Engineer: What surface of the target does this nanobody cover?

Analyst: A largely helical face of competence protein ComFB from Bacillales, where aliphatic and aromatic side chains lie among polar and charged ones. The structures and the effects on binding are all computed rather than measured, and may be mistaken.

Engineer: The target sequence is: MTEPILVNVTEEIVHGLVRFLLFGPEYQTFCHCEKCEMEIAAYTLNRLPSNYVSTAEAREEVYNKLNNPIYISLLNKEIIRAIYAVGKSQNHS

The starting nanobody is: QLQLVESGGGLVQPGGSLRLSCEASGFTSPAPGLYWYRQAPGKQRELVAFILSSGSTFYADSVKGRFTISRDNAKNTVYLQMNSLRPEDTAIYYCVTFQLSSSGITFYWGKGTPVTVSS

Backbone model:
Amino acid sequence: MTEPILVNVTEEIVHGLVRFLLFGPEYQTFCHCEKCEMEIAAYTLNRLPSNYVSTAEAREEVYNKLNNPIYISLLNKEIIRAIYAVGKSQNHS
Amino acid sequence: QLQLVESGGGLVQPGGSLRLSCEASGFTSPAPGLYWYRQAPGKQRELVAFILSSGSTFYADSVKGRFTISRDNAKNTVYLQMNSLRPEDTAIYYCVTFQLSSSGITFYWGKGTPVTVSS
């Protein structure tokens, strides 16, 4: 019997995709800008529907369901919007 | 098995044009999004443009007005028309996509096609 989980699939996806849309392949880390990545993710997540699941099987089903043109378009648009929104309002000290 | 194959790179003079192609194979349906990245020697890779299966496009500010992305869904192929090329466009150009699956997010990268813009 597998242990129960509680995860938001939308959050997992957004974290992975924010780095893809922002980050190059260098060793250079945004650890100094980790706040920016989290703010971008938060901005994005507050504008997307959540997808909480409580089993591994449900998680797999949601991932497969969301692998479609409509959702992928929404993801791209919202993350780009968040990148610009955070960049406009953030000054790094 | 999923594959992305770029072609169309080469040597061109400043002001010239090139058309890159990216053919996606092994996908059970048209890829929801196809992305062009480029990386010059010693620099970070950068997003150049992307196109969604809906036809929606995005361009980096550095290429707006000079590059045009398009797709042929029947062939699952994406084109990048590069006009008014400049030496700073010199890079290896990569075609990229991702899928959402039970493994999470999986990114697929082509091997890249080199573009050199020099007199």

Numbering is sequential along each chain, with no antibody scheme. How does the mutant Y35->V/V96->A/S101->R compare with the start?

Analyst: Y35 in CDR1 packs against target F20 and N76 and hydrogen-bonds to the latter. In CDR3, V96 also meets F20, while S101 grazes target Y63 and N64. The mutant underperforms in silico, so the start stays. No reliable pose emerges. Smaller side chains may leave F20 poorly covered, but the three effects cannot be separated.

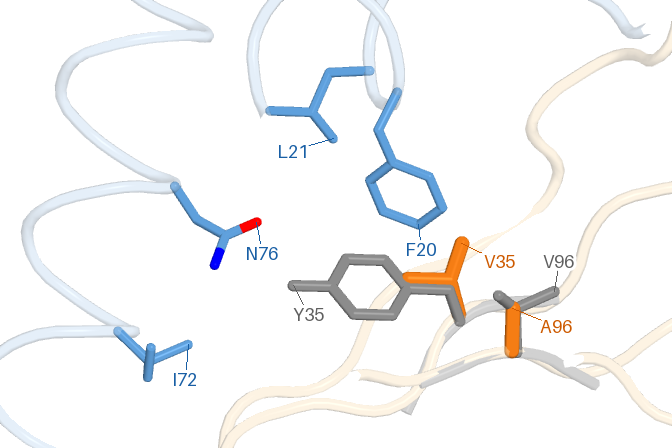
Y35->V/V96->A laid onto the earlier pose near target F20, L21, I72 and N76, with old side chains gray, new ones orange and target residues blue. Dashes in these pictures mark polar contacts in a single prediction; a bond that most other predictions lack is treated as absent in the text.

Engineer: What about S53->M/G104->L/F107->V?

Analyst: S53 in CDR2 brushes target P69. In CDR3, G104 brushes target Y63, and F107 rests on target L17 and F20. The predicted loss is large, and the binder cannot be placed with confidence. Removing a ring from that hydrophobic patch is a plausible cause, though either added bulky residue could contribute.

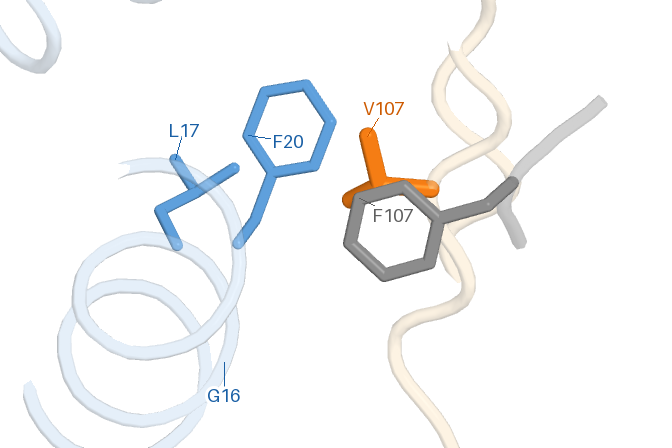
F107->V beside target G16, L17 and F20.

Engineer: And S102->G alone?

Analyst: This CDR3 serine lies against target E60. Predicted affinity rises sharply, making this the best design so far. G102 forms a backbone hydrogen bond to target N64, and binder F98 gains contact with target F20. Glycine allows backbone angles that other residues resist, which may let the loop settle against N64.

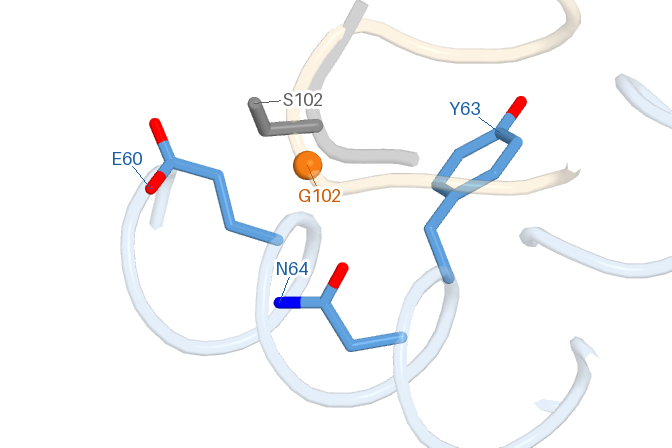
S102->G with target E60, Y63 and N64.

Engineer: With G102 carried forward, what does G33->V do?

Analyst: G33 in CDR1 has no consistent target contact. The modelled interface improves, and V33 joins the best design so far. The valine meets target I72, while binder P32 reaches target P69 and binder L52 reaches target K77. Binder Y35 loses its packing on N76, and framework L47 and D61 lose backbone hydrogen bonds to target F23 and E26, respectively. Covering the nonpolar I72 probably helps outweigh those losses.

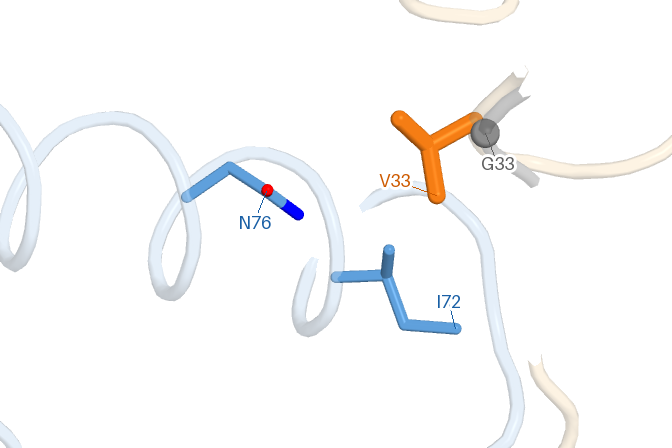
G33->V next to target I72 and N76.

Engineer: On that background, how does V96->M/S101->Y/F107->W fare?

Analyst: V96 and F107 share target F20, F107 also covers L17, and S101 skims Y63 and N64. This mutant underperforms badly in silico and has no dependable pose. All three side chains grow, so crowding around F20 is possible, but no single mutation can be blamed.

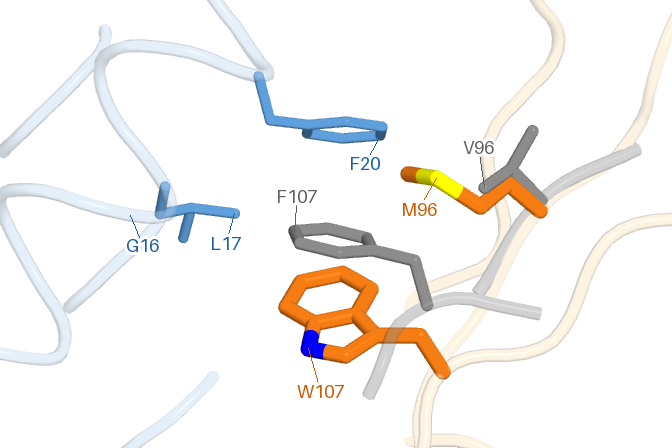
V96->M/F107->W superimposed on the earlier pose, with target G16, L17 and F20.

Engineer: What happens with L100->V?

Analyst: L100 in CDR3 nestles among target I13, Y63, L66, N67 and Y71, with a backbone hydrogen bond to N67. Predicted affinity falls steeply. Valine keeps that bond and the other neighbours but no longer reaches Y71, and binder F50 loses contact with target N76. Being shorter and branched closer to the backbone, valine probably fills the pocket less well.

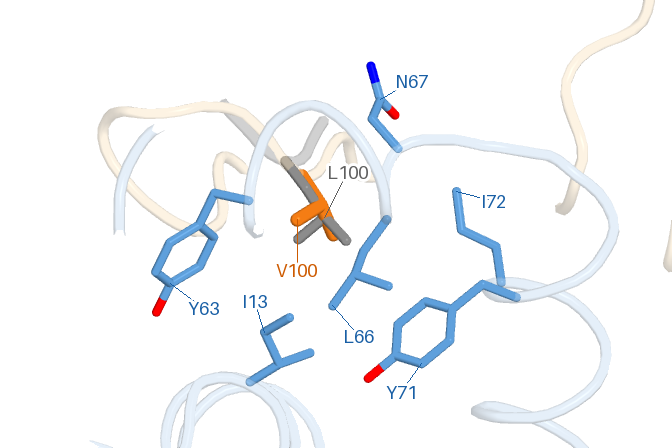
L100->V among target I13, Y63, L66, N67, Y71 and I72.

Engineer: How about P32->L/V33->E/G104->V?

Analyst: P32 in CDR1 sits on target P69 and I72, V33 also covers I72, and G104 lightly touches target Y63. The combination is predicted to be strongly deleterious, with no trustworthy pose. A charged glutamate against I72 may be costly, although the other mutations could matter too.

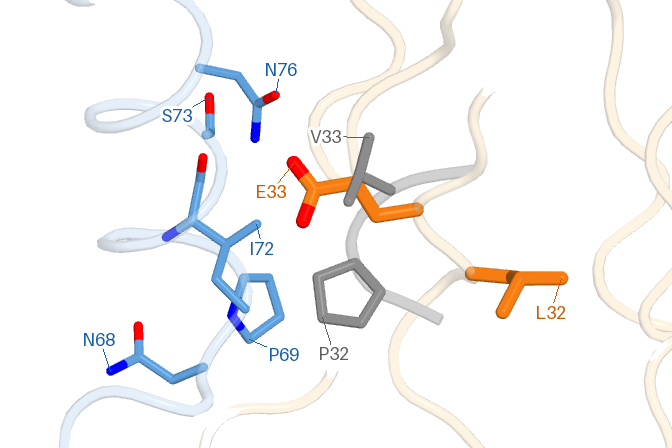
P32->L/V33->E overlaid on the earlier pose near target N68, P69, I72, S73 and N76.

Engineer: What does S101->G do by itself?

Analyst: S101 has only glancing contact with target Y63 and N64. The mutation is predicted to be neutral and is not carried forward. Glycine grazes the same pair, while binder L52 loses contact with target K77. The serine side chain seems to contribute little.

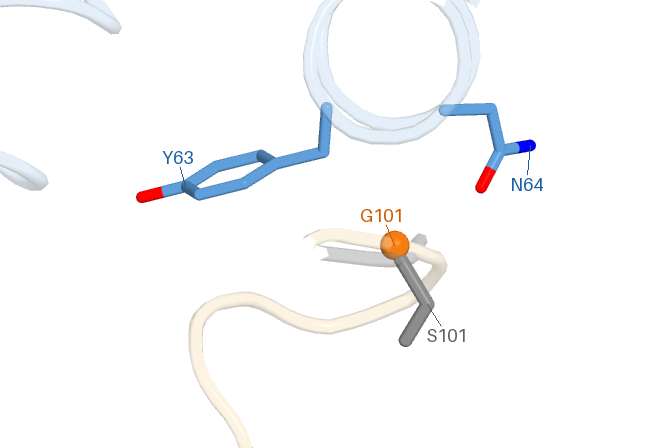
S101->G alongside target Y63 and N64.

Engineer: And S53->G/F58->L/I105->L?

Analyst: In CDR2, S53 skims target P69 and F58 lies on target I80 and Y84. In CDR3, I105 just reaches target L17 and Y63. The modelled interface deteriorates. G53 has no stable contact, and L58 keeps I80 but loses Y84. L105 meets target G16, and binder F50 and L52 pick up target L21 and N76, respectively. Losing the aromatic contact with Y84 may outweigh these additions, but that change is not isolated.

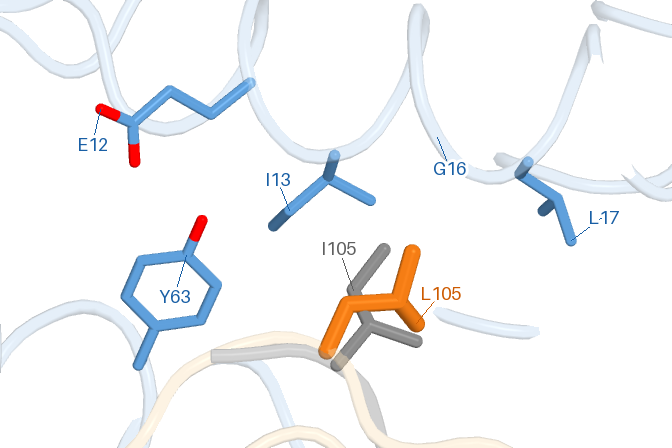
I105->L with target E12, I13, G16, L17 and Y63.

Engineer: What is the prediction for Y35->N?

Analyst: In the best design so far, Y35 lies against target F20 and L21 and hydrogen-bonds to N76. There is a large predicted loss, and the pose becomes uncertain. Asparagine can form hydrogen bonds, but it probably lacks the reach and broad surface to serve both roles, as would the earlier valine.

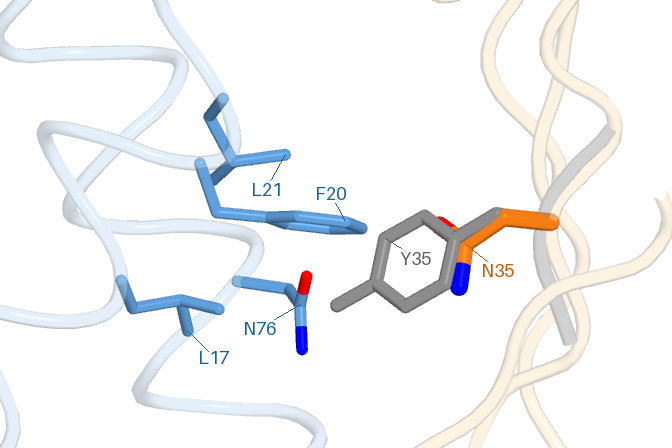
Y35->N placed on the earlier pose beside target L17, F20, L21 and N76.

Engineer: How does G102->W compare?

Analyst: G102 hydrogen-bonds through its backbone to target N64. Predicted affinity falls, so glycine stays. Tryptophan rests against target E60, as serine did, and the N64 bond disappears. That a small and a large side chain behave alike suggests backbone freedom is what counts here.

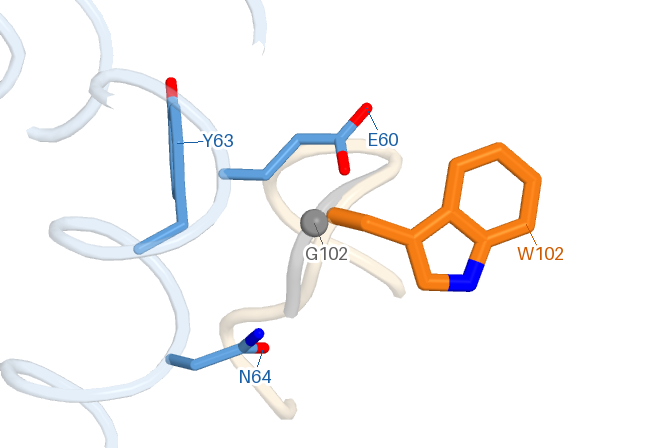
G102->W near target E60, Y63 and N64.

Engineer: What about S56->G/L100->Y/G104->D?

Analyst: S56 in CDR2 brushes target K77, L100 occupies the pocket lined by target I13, Y63, L66, N67 and Y71, and G104 grazes Y63. In silico, the mutant underperforms by a wide margin and yields no reliable pose. Tyrosine may be too large for the pocket, though replacing G104 could also strain the loop.

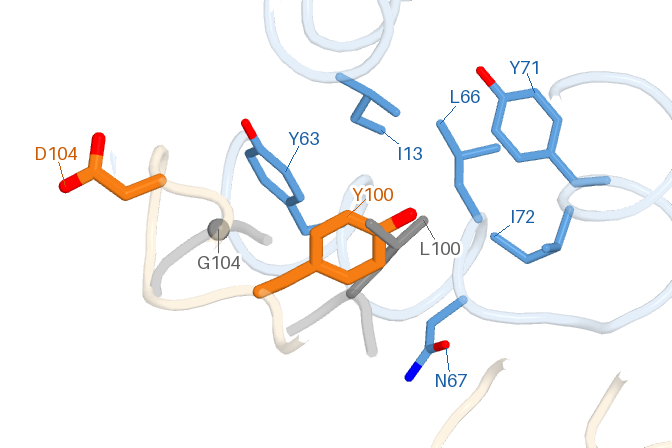
L100->Y/G104->D with target I13, Y63, L66, N67, Y71 and I72.

Engineer: And L100->E on its own?

Analyst: The leucine starts in the same pocket, its backbone bonded to target N67. The change is predicted to be severely deleterious, leaving no convincing placement. Burying a carboxylate among mostly nonpolar neighbours would mean stripping away its water with no opposite charge to compensate, which is the likely problem.

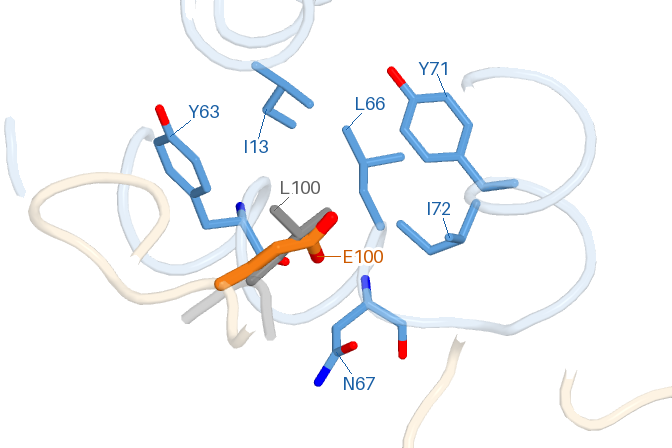
L100->E amid target I13, Y63, L66, N67, Y71 and I72.

Engineer: What comes of S101->H?

Analyst: The serine only skims target Y63 and N64. Predicted affinity is essentially unchanged, and the best design so far stands. Histidine touches the same residues just as lightly, suggesting that this position has room to spare.

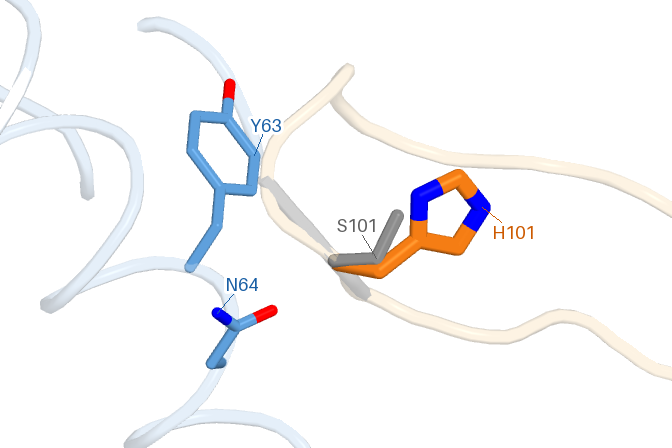
S101->H beside target Y63 and N64.

Engineer: How does A31->V/S54->D/S101->G fare?

Analyst: Neither A31 in CDR1 nor S54 in CDR2 has a steady target partner, and S101 grazes Y63 and N64. This mutant outperforms the best design so far in silico and replaces it. D54 forms a salt bridge with target K77, and binder Y35 and L52 gain packing on target N76. V31 still has no partner, and G101 remains marginal. Since S101->G alone is predicted to be neutral, the salt bridge is the likeliest explanation, but a contribution from V31 cannot be excluded.

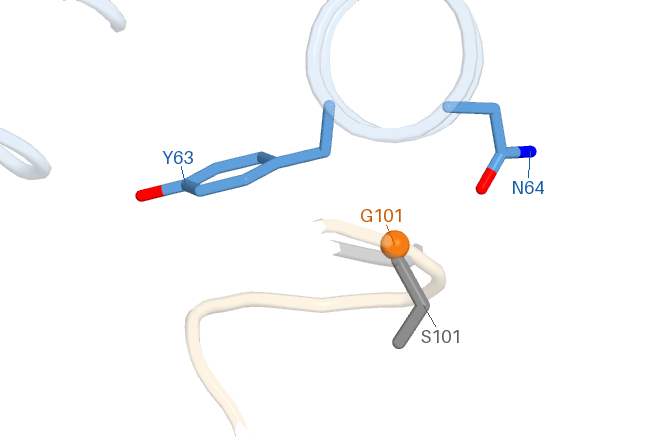
S101->G near target Y63 and N64.

Engineer: With those three kept, what does P32->D do?

Analyst: P32 rests on target P69 and I72. There is no clear predicted gain or loss, so proline stays. Aspartate holds both contacts, while framework E46 loses its contact with target P25. The proline ring appears dispensable here.

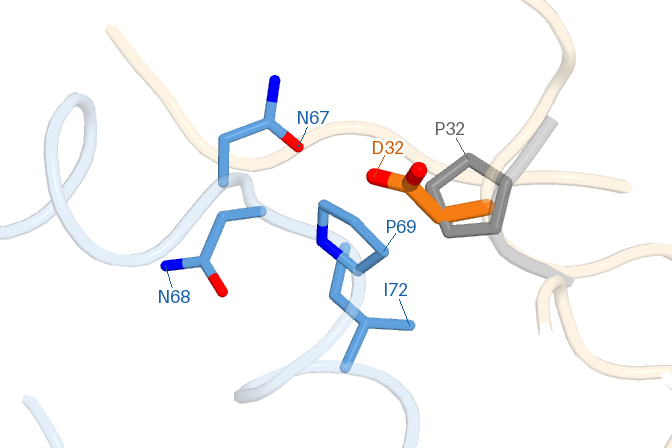
P32->D with target N67, N68, P69 and I72.

Engineer: Which design is best overall?

Analyst: The one carrying A31->V/G33->V/S54->D/S101->G/S102->G, which shows a large predicted gain over the start and a confidently modelled interface. Its sequence is: QLQLVESGGGLVQPGGSLRLSCEASGFTSPVPVLYWYRQAPGKQRELVAFILSDGSTFYADSVKGRFTISRDNAKNTVYLQMNSLRPEDTAIYYCVTFQLGGSGITFYWGKGTPVTVSS

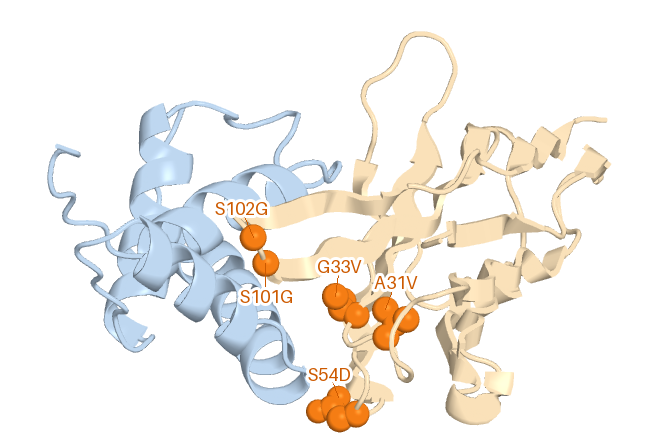
The whole final complex, with the target pale blue, the binder pale orange and side chains that differ from the start as orange spheres.

Engineer: So what does this target want from a binder?

Analyst: The predictions favor closely fitted hydrophobic side chains. Leucine at binder position 100 suits the pocket formed by target I13, Y63, L66, N67 and Y71. Target F20 is surrounded by binder Y35, Y37, V96, F107 and W109, with Y35 also hydrogen-bonding to target N76. Of that group, only Y35 is varied alone. Valine at 33 joins binder F98 on target I72, and phenylalanine at 58 covers target I80 and Y84.

They also favor glycine at binder 102, whose backbone bonds to target N64, and probably aspartate at 54, opposite target K77. Binder position 101 tolerates glycine or histidine, and 32 tolerates aspartate.

The predictions argue against shortening or charging L100, trading Y35 for a small polar residue, or putting a side chain at 102. With less certainty, because the evidence comes from combined mutations, they also disfavor resizing V96 or F107, placing tyrosine at 100 or a charge at 33, shrinking F58, and replacing G104.